# Editing a minibinder against a Halomonas dehydratase

The starting design is a 65-residue minibinder, and its target is a putative pterin-4-alpha-carbinolamine dehydratase from Halomonas, possibly a single domain of that protein. All structures and binding effects here are computed, not measured.

Target: MADHETSPSQAAEPMTLEACMKEAEALPEWQIIDRDGIMKLTRRFTFSDFAQALAFTQRVGDLAEQANHHPKITTQWGEARVTWWSHDKGGLCHDDFTLAARTDEVAK

Starting design: QREKFIFIAKMPKEKRYLKDEFEKLGFKLVFEEKTDKVAVIIPNAKNIEEAKELYKIFLKIVENN

Predicted complex (target, then binder):
Amino acid sequence: MADHETSPSQAAEPMTLEACMKEAEALPEWQIIDRDGIMKLTRRFTFSDFAQALAFTQRVGDLAEQANHHPKITTQWGEARVTWWSHDKGGLCHDDFTLAARTDEVAK
Amino acid sequence: QREKFIFIAKMPKEKRYLKDEFEKLGFKLVFEEKTDKVAVIIPNAKNIEEAKELYKIFLKIVENN
């Protein structure tokens, strides 16, 4: 019986908290928050000045355009905060964790 | 409009008796099945800095018991 029972759909619902805990193990510097019932994944990045924070913001923007999945980015002098969640699902999905890991890569 | 801050910690099963004491202190704990992981939910912090201080208290209590 190798036919189609084995492909669970997760497209309509955000991840459970338990699934988020599992994925977050690989991302120790990211913070899980819940705002008004919407779970989000957020991290603060620091830089020496505004120009570096803005350049980082642009790299995250390019990443988001390539993935067709977009975070909230708040940029100020010496700092950028990136927050991922799946707007259409009202919470976190696997792609949010993947993109958080990619965000760490472009911060280097 | 309140944010809930969620931390992922390890809390050995033999220390799970502390759950009620933590809930009296204002924490909410959600344990992962089959592991020692726990989601530490801090529903009453005003900001991330306060939440991190409360989380440090959680960790210290677990360590000392």

The binder lays its first strand alongside a target strand, with backbone hydrogen bonds from binder K4 to target D34 and from binder I6 to target Q31 and I32. Binder E3 forms a salt bridge with target R35, and F5 rests on target I33. Binder F7 and I48 both lean on target Q31.

The binder's sheet also covers a target helix. Binder I8, V30 and A39 meet the hydrophobic side chains of target L17 and M21. Binder K37 pairs with target E25, while binder E32 lies near the like charge of target E18. Every edit below is to the binder.

## 1. K37L

As far as binding the target goes, K37L is predicted to be highly beneficial. On the binder's third strand, lysine reaches target E25 and forms a salt bridge. Leucine gives up that bridge but settles against target M21, K22 and E25. Binder K10 now pairs with E25, and binder E32 gains contact with M21 and K22.

The likely lesson is that this spot suits a compact hydrophobic group, which can cover the methionine and the carbon stems of its charged neighbors while another residue supplies the charge. This mutant becomes the current lead.

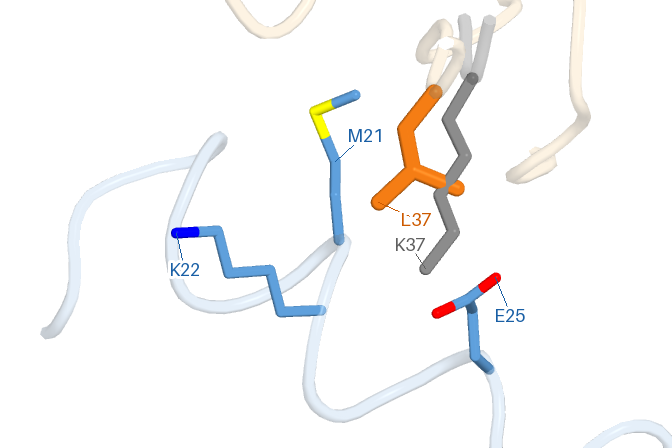
K37L with target M21, K22 and E25; in the close-ups, the old side chain is gray, the new one orange and target residues blue. In every panel, a dashed line is a polar contact in that particular model; a bond that most other predictions lack is treated as absent in the text.

## 2. E3D + K4E + F5R + I8M

It seems that E3D + K4E + F5R + I8M, placed in the current lead, is very unfavorable to predicted binding. The mutant has no reliable pose. All four edits fall on the pairing strand, where E3 meets target R35, K4 bonds to the D34 backbone, F5 covers I33, and I8 touches M21 and I32. An acid near target D34 or an arginine against I33 could each be costly, but their effects cannot be separated.

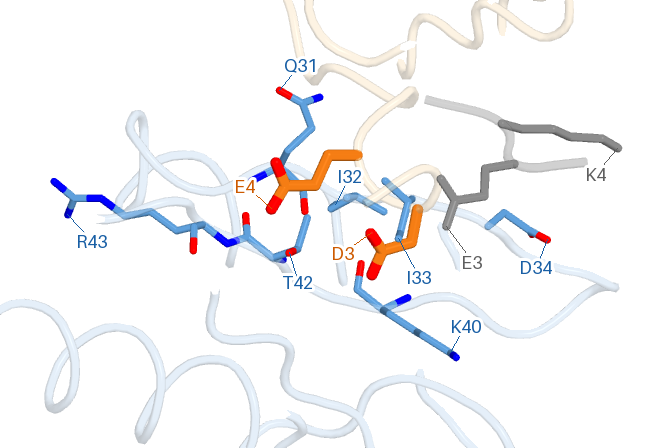
K4E and E3D, with the mutant laid onto the earlier design's pose, beside target Q31, I32, I33, D34, K40, T42 and R43.

## 3. Q1D + I8V + A39W + I41V

For the Q1D + I8V + A39W + I41V mutant, predicted affinity falls relative to the current lead. Binder A39 sits over target L17 and M21, whereas tryptophan reaches L17, C20, I32 and M39 of the target. The shorter V8 keeps M21 but loses I32, V41 loses a faint touch on L17, and D1 stays peripheral.

The salt bridges from binder K10 to target E25 and binder E32 to target K22 also disappear. The large ring may shift the binder on the helix, though the other edits could contribute.

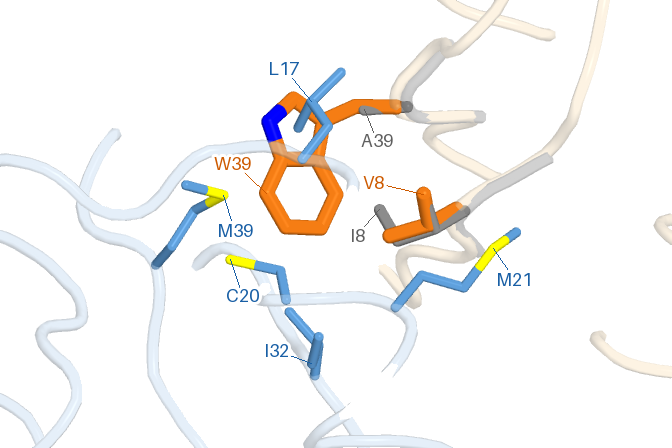
A39W and I8V, with the old binder laid onto the new pose, beside target L17, C20, M21, I32 and M39.

## 4. K4L + L37R + N47S

Per the model, binding after K4L + L37R + N47S moves downward from the current lead. L4 preserves the backbone bond to target D34, and position 47 stays off the target. R37 retains leucine's neighbors and adds a salt bridge to target E25, but binder E32 loses its hold on target M21 and K22. The decline fits a preference for leucine over a long cation at 37, although this mutant does not isolate that edit.

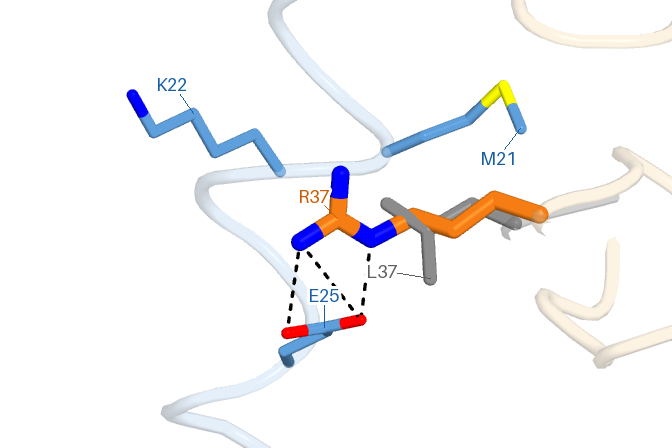
L37R with target M21, K22 and E25.

## 5. Q1T + F7L + V30I

Mutant Q1T + F7L + V30I comes back with predicted affinity sharply down and no dependable pose. In the current lead, Q1 only grazes target R35, while F7 lies against target Q31 and V30 against target L17. Losing the flat ring or crowding L17 with an extra carbon seems a likelier cause than the terminal edit, but neither is tested alone.

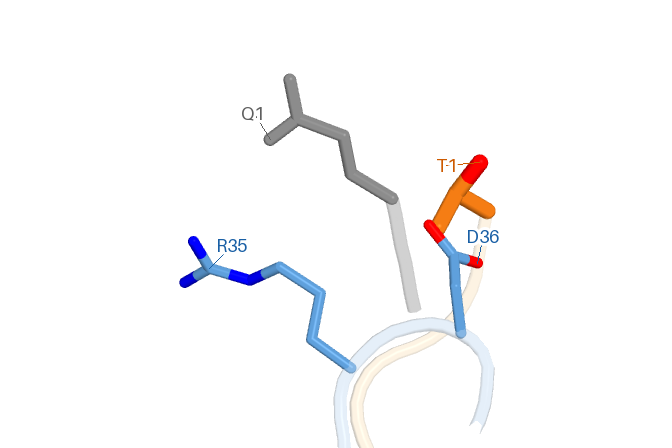
Q1T with target R35 and D36.

## 6. Q1S

Where binding is concerned, Q1S is predicted to be neutral. Serine brushes target R35 as lightly as glutamine does, so this terminal side chain probably contributes little. The edit is not carried forward.

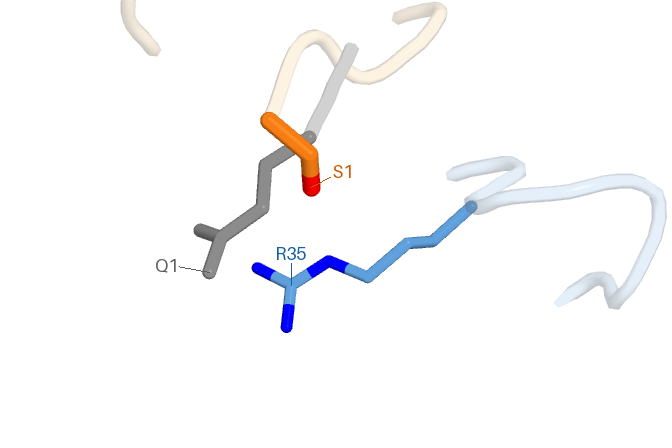
Q1S with target R35.

## 7. F31M

F31M, placed in the current lead, appears very unfavorable to modelled binding. Binder F31, on the second strand, has no steady target contact, yet the methionine mutant finds no convincing pose. Interface contacts do not explain this. The phenylalanine may support the binder's own fold, next to the target-facing V30 and E32.

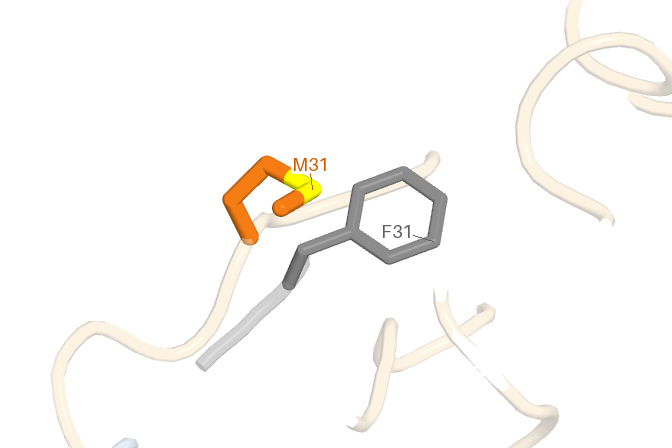
F31M, with the mutant laid onto the earlier design's pose and no target residue close enough to draw.

## 8. E33K

For the E33K mutant, predicted affinity stays about level with the current lead. This loop position only skims target E18, whether it holds glutamate or lysine. Reversing the charge looks attractive near an acid, but the contact is presumably too loose to matter. Binder E33 stays.

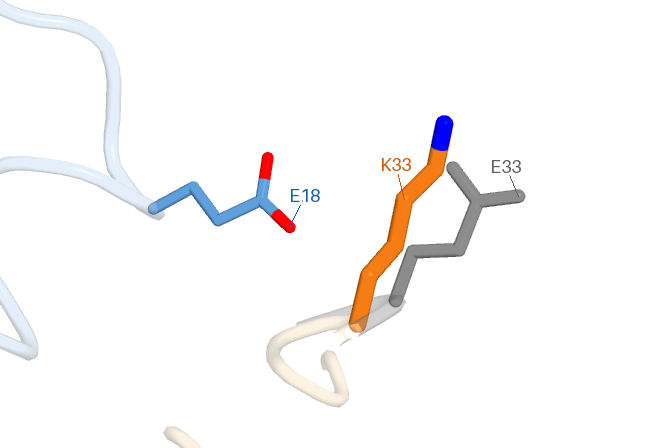
E33K with target E18.

## 9. N47D

According to the model, N47D moves binding neither up nor down. Neither asparagine nor aspartate makes steady target contact from this binder loop, so the added charge has no evident partner. The current lead is unchanged.

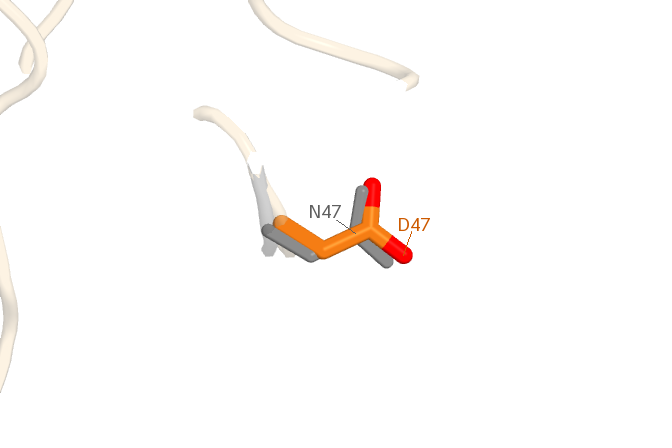
N47D, with no target residue close enough to draw.

## 10. Q1D + F7L + E33H + I48W

Mutant Q1D + F7L + E33H + I48W returns a steep drop in predicted affinity, and its placement on the target is uncertain. Positions 1 and 33 are marginal contacts that tolerate other single edits. Suspicion therefore falls on binder F7 and I48, which both touch target Q31: one shrinks and the other grows much bulkier. Both mutants containing F7L fare badly, which is suggestive without proving it responsible.

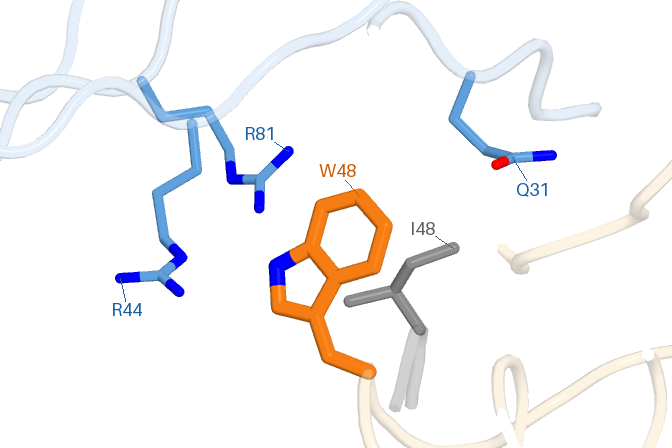
I48W, with the mutant laid onto the earlier design's pose, beside target Q31, R44 and R81.

## 11. A39F

For binding to the target, A39F is predicted to be strongly detrimental. Alanine fits against target L17 and M21, while phenylalanine keeps L17 and trades M21 for target M39. The surrounding contacts rearrange. Binder I8 gains target C20, E3 gains I33 and E32 moves from M21 to L17, but V30 loses L17 and K10 loses its bridge to E25.

As with the tryptophan mutant, the ring seems to displace the binder. New hydrophobic contacts apparently do not repay the loss of the original fit.

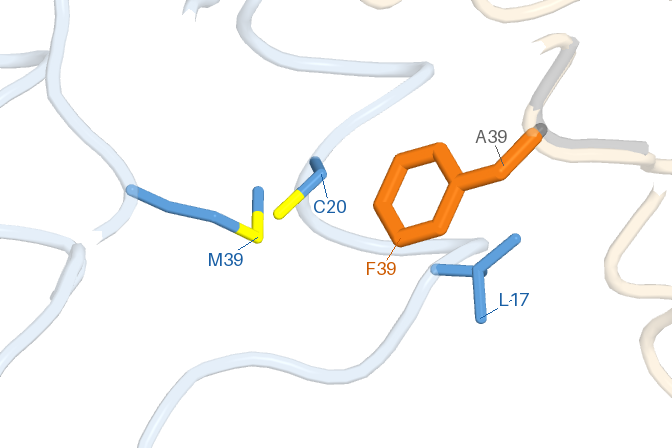
A39F, with the old binder laid onto the new pose, beside target L17, C20 and M39.

## 12. L37E

It seems that L37E is very unfavorable to predicted binding in the current lead, and no trustworthy pose emerges. Leucine covers target M21, K22 and E25. Glutamate would put a negative charge beside E25 and remove hydrophobic cover from M21, costs that the nearby K22 apparently cannot offset. Leucine remains ahead of every charged residue seen here.

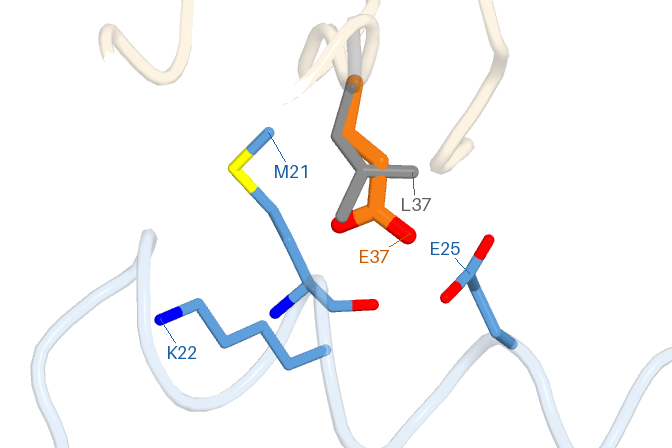
L37E, with the mutant laid onto the earlier design's pose, beside target M21, K22 and E25.

## 13. F31W

For the F31W mutant, computed affinity falls below the current lead. Tryptophan gains only a glancing touch on target M21, which does not account for the decline. It does less harm than methionine, consistent with a structural position that prefers an aromatic ring of phenylalanine's size.

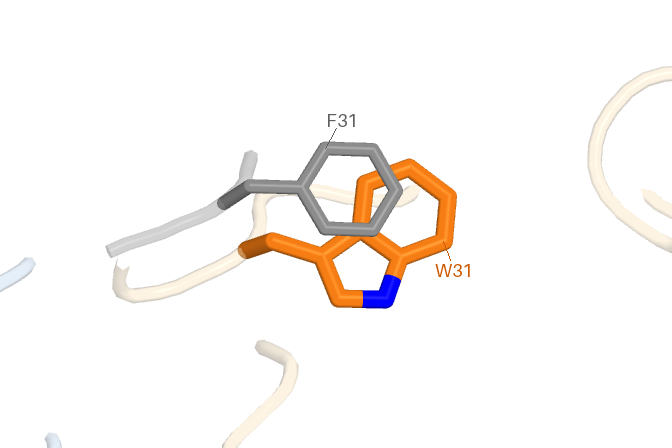
F31W, with no target residue close enough to draw.

## 14. K10L

Per the model, binding after K10L moves far downward, leaving no well-defined pose. Binder K10, on the first strand, has supplied the salt bridge to target E25 since K37L, and leucine cannot do so. The same substitution thus has opposite effects at 37 and 10, probably because one site offers a surface to cover and the other a charge to match.

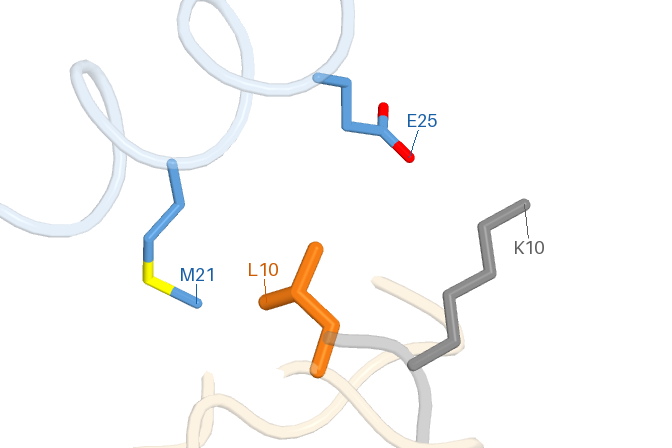
K10L, with the mutant laid onto the earlier design's pose, beside target M21 and E25.

## 15. A39S

Mutant A39S shows predicted affinity heavily down, without a credible pose. Serine is close to alanine in size, but it would place a hydroxyl against target L17 and M21, whose side chains offer little hydrogen bonding. Together with the aromatic mutants, this suggests that binder position 39 needs to be both small and nonpolar.

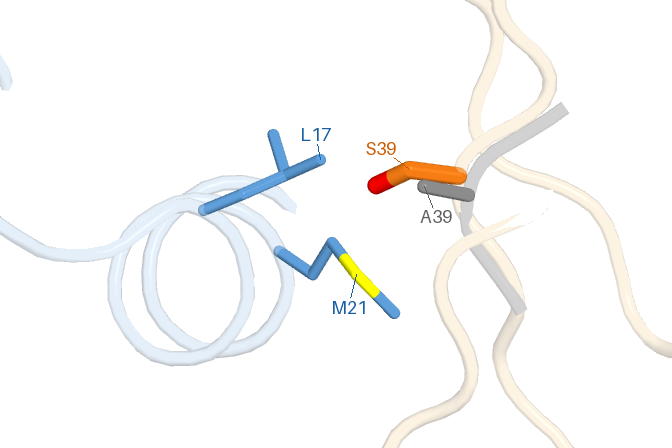
A39S with target L17 and M21.

## 16. R2N + K34E + E63A

As far as target binding goes, R2N + K34E + E63A is predicted to be beneficial. Binder R2 only hovers near target D34, R35 and D36, whereas N2 hydrogen-bonds with D36, including backbone to backbone. Binder K34 has no steady partner, but E34 forms a salt bridge with target K22. Position 63 stays away from the target, and binder E32 no longer sits close to target E18.

Longer strand pairing and better charge matching are both plausible causes. All three edits are carried forward as the current lead.

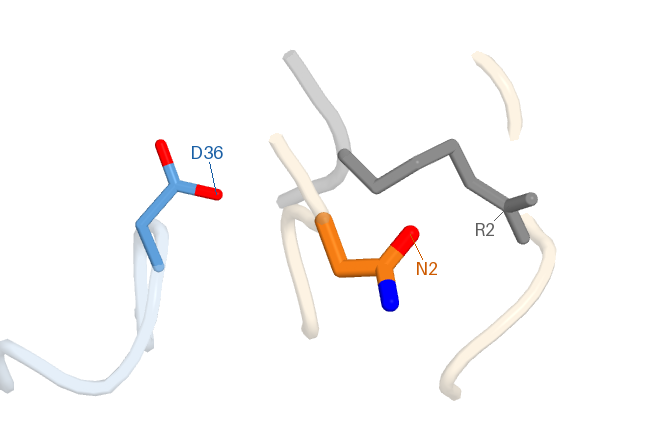
R2N with target D36.

## 17. F5L + E32Q + E34R

In the current lead, F5L + E32Q + E34R looks very unfavorable to predicted binding. L5 touches target Q31 in place of I33, and binder I48 loses Q31. Q32 leaves target M21 and K22 for E18, hydrogen-bonding to its backbone, and R34 has no steady contact. Both binder acids that paired with K22 are gone. Lost charge pairing and a disturbed fit along the strand may share the blame.

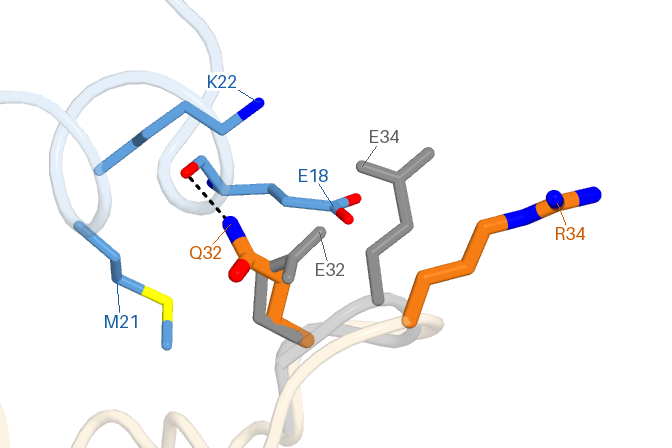
E32Q and E34R with target E18, M21 and K22.

## 18. Q1S + K28E + E32N + P43T

For the Q1S + K28E + E32N + P43T mutant, predicted affinity rises above the current lead. S1 loses the backbone hydrogen bond that Q1 now makes to target D36. N32 only brushes target M21, giving up glutamate's close contact and its bridge to K22. Positions 28 and 43 stay off the target. Binder E34 also loses K22, and I6 loses its bond to target Q31.

These contacts do not explain the gain, which might come from the binder's own conformation. They do suggest that salt bridges to K22 are dispensable. All four edits are kept.

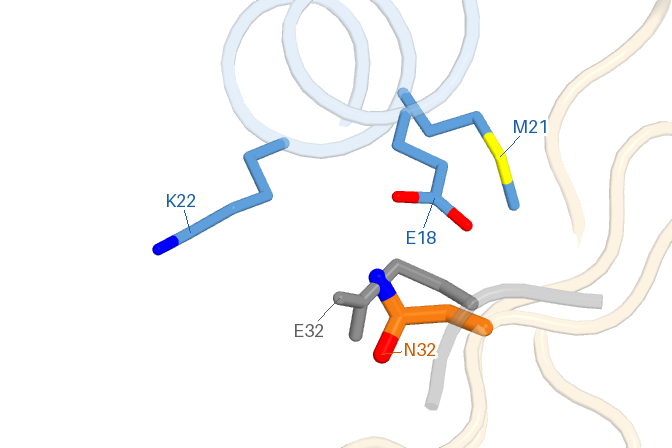
E32N with target E18, M21 and K22.

## The resulting design

Mutant 18 is the best overall, with a confidently modelled interface and predicted binding far better than the start. It carries Q1S + R2N + K28E + E32N + K34E + K37L + P43T + E63A.

Final design: SNEKFIFIAKMPKEKRYLKDEFEKLGFELVFNEETDLVAVIITNAKNIEEAKELYKIFLKIVANN

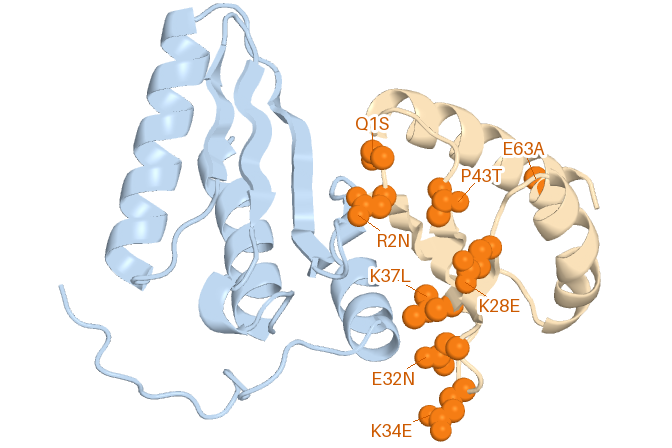
The whole final complex, with the target pale blue, the binder pale orange and side chains that differ from the start as orange spheres.

## What this target wants

The predictions favor a binder strand that pairs through the backbone of K4 and I6 with target D34 and I32. Along it, the best design keeps an acid at 3 for target R35 and phenylalanines at 5 and 7 for target I33 and Q31. Binder I48 and K52 also touch Q31, and E49 pairs with target R44. None of these positions is tested singly.

Over target L17 and M21, the predictions favor closely fitted hydrophobic side chains: binder I6, I8, V30, A39 and L37. The clearest preferences are leucine at 37, alanine at 39 and lysine at 10 to pair with target E25. Phenylalanine is also favored at binder 31, probably for structural reasons.

The predictions argue against charge at 37, rings or a hydroxyl at 39, and removing the positive charge at 10. Single edits at the peripheral positions 1, 33 and 47 make little computed difference.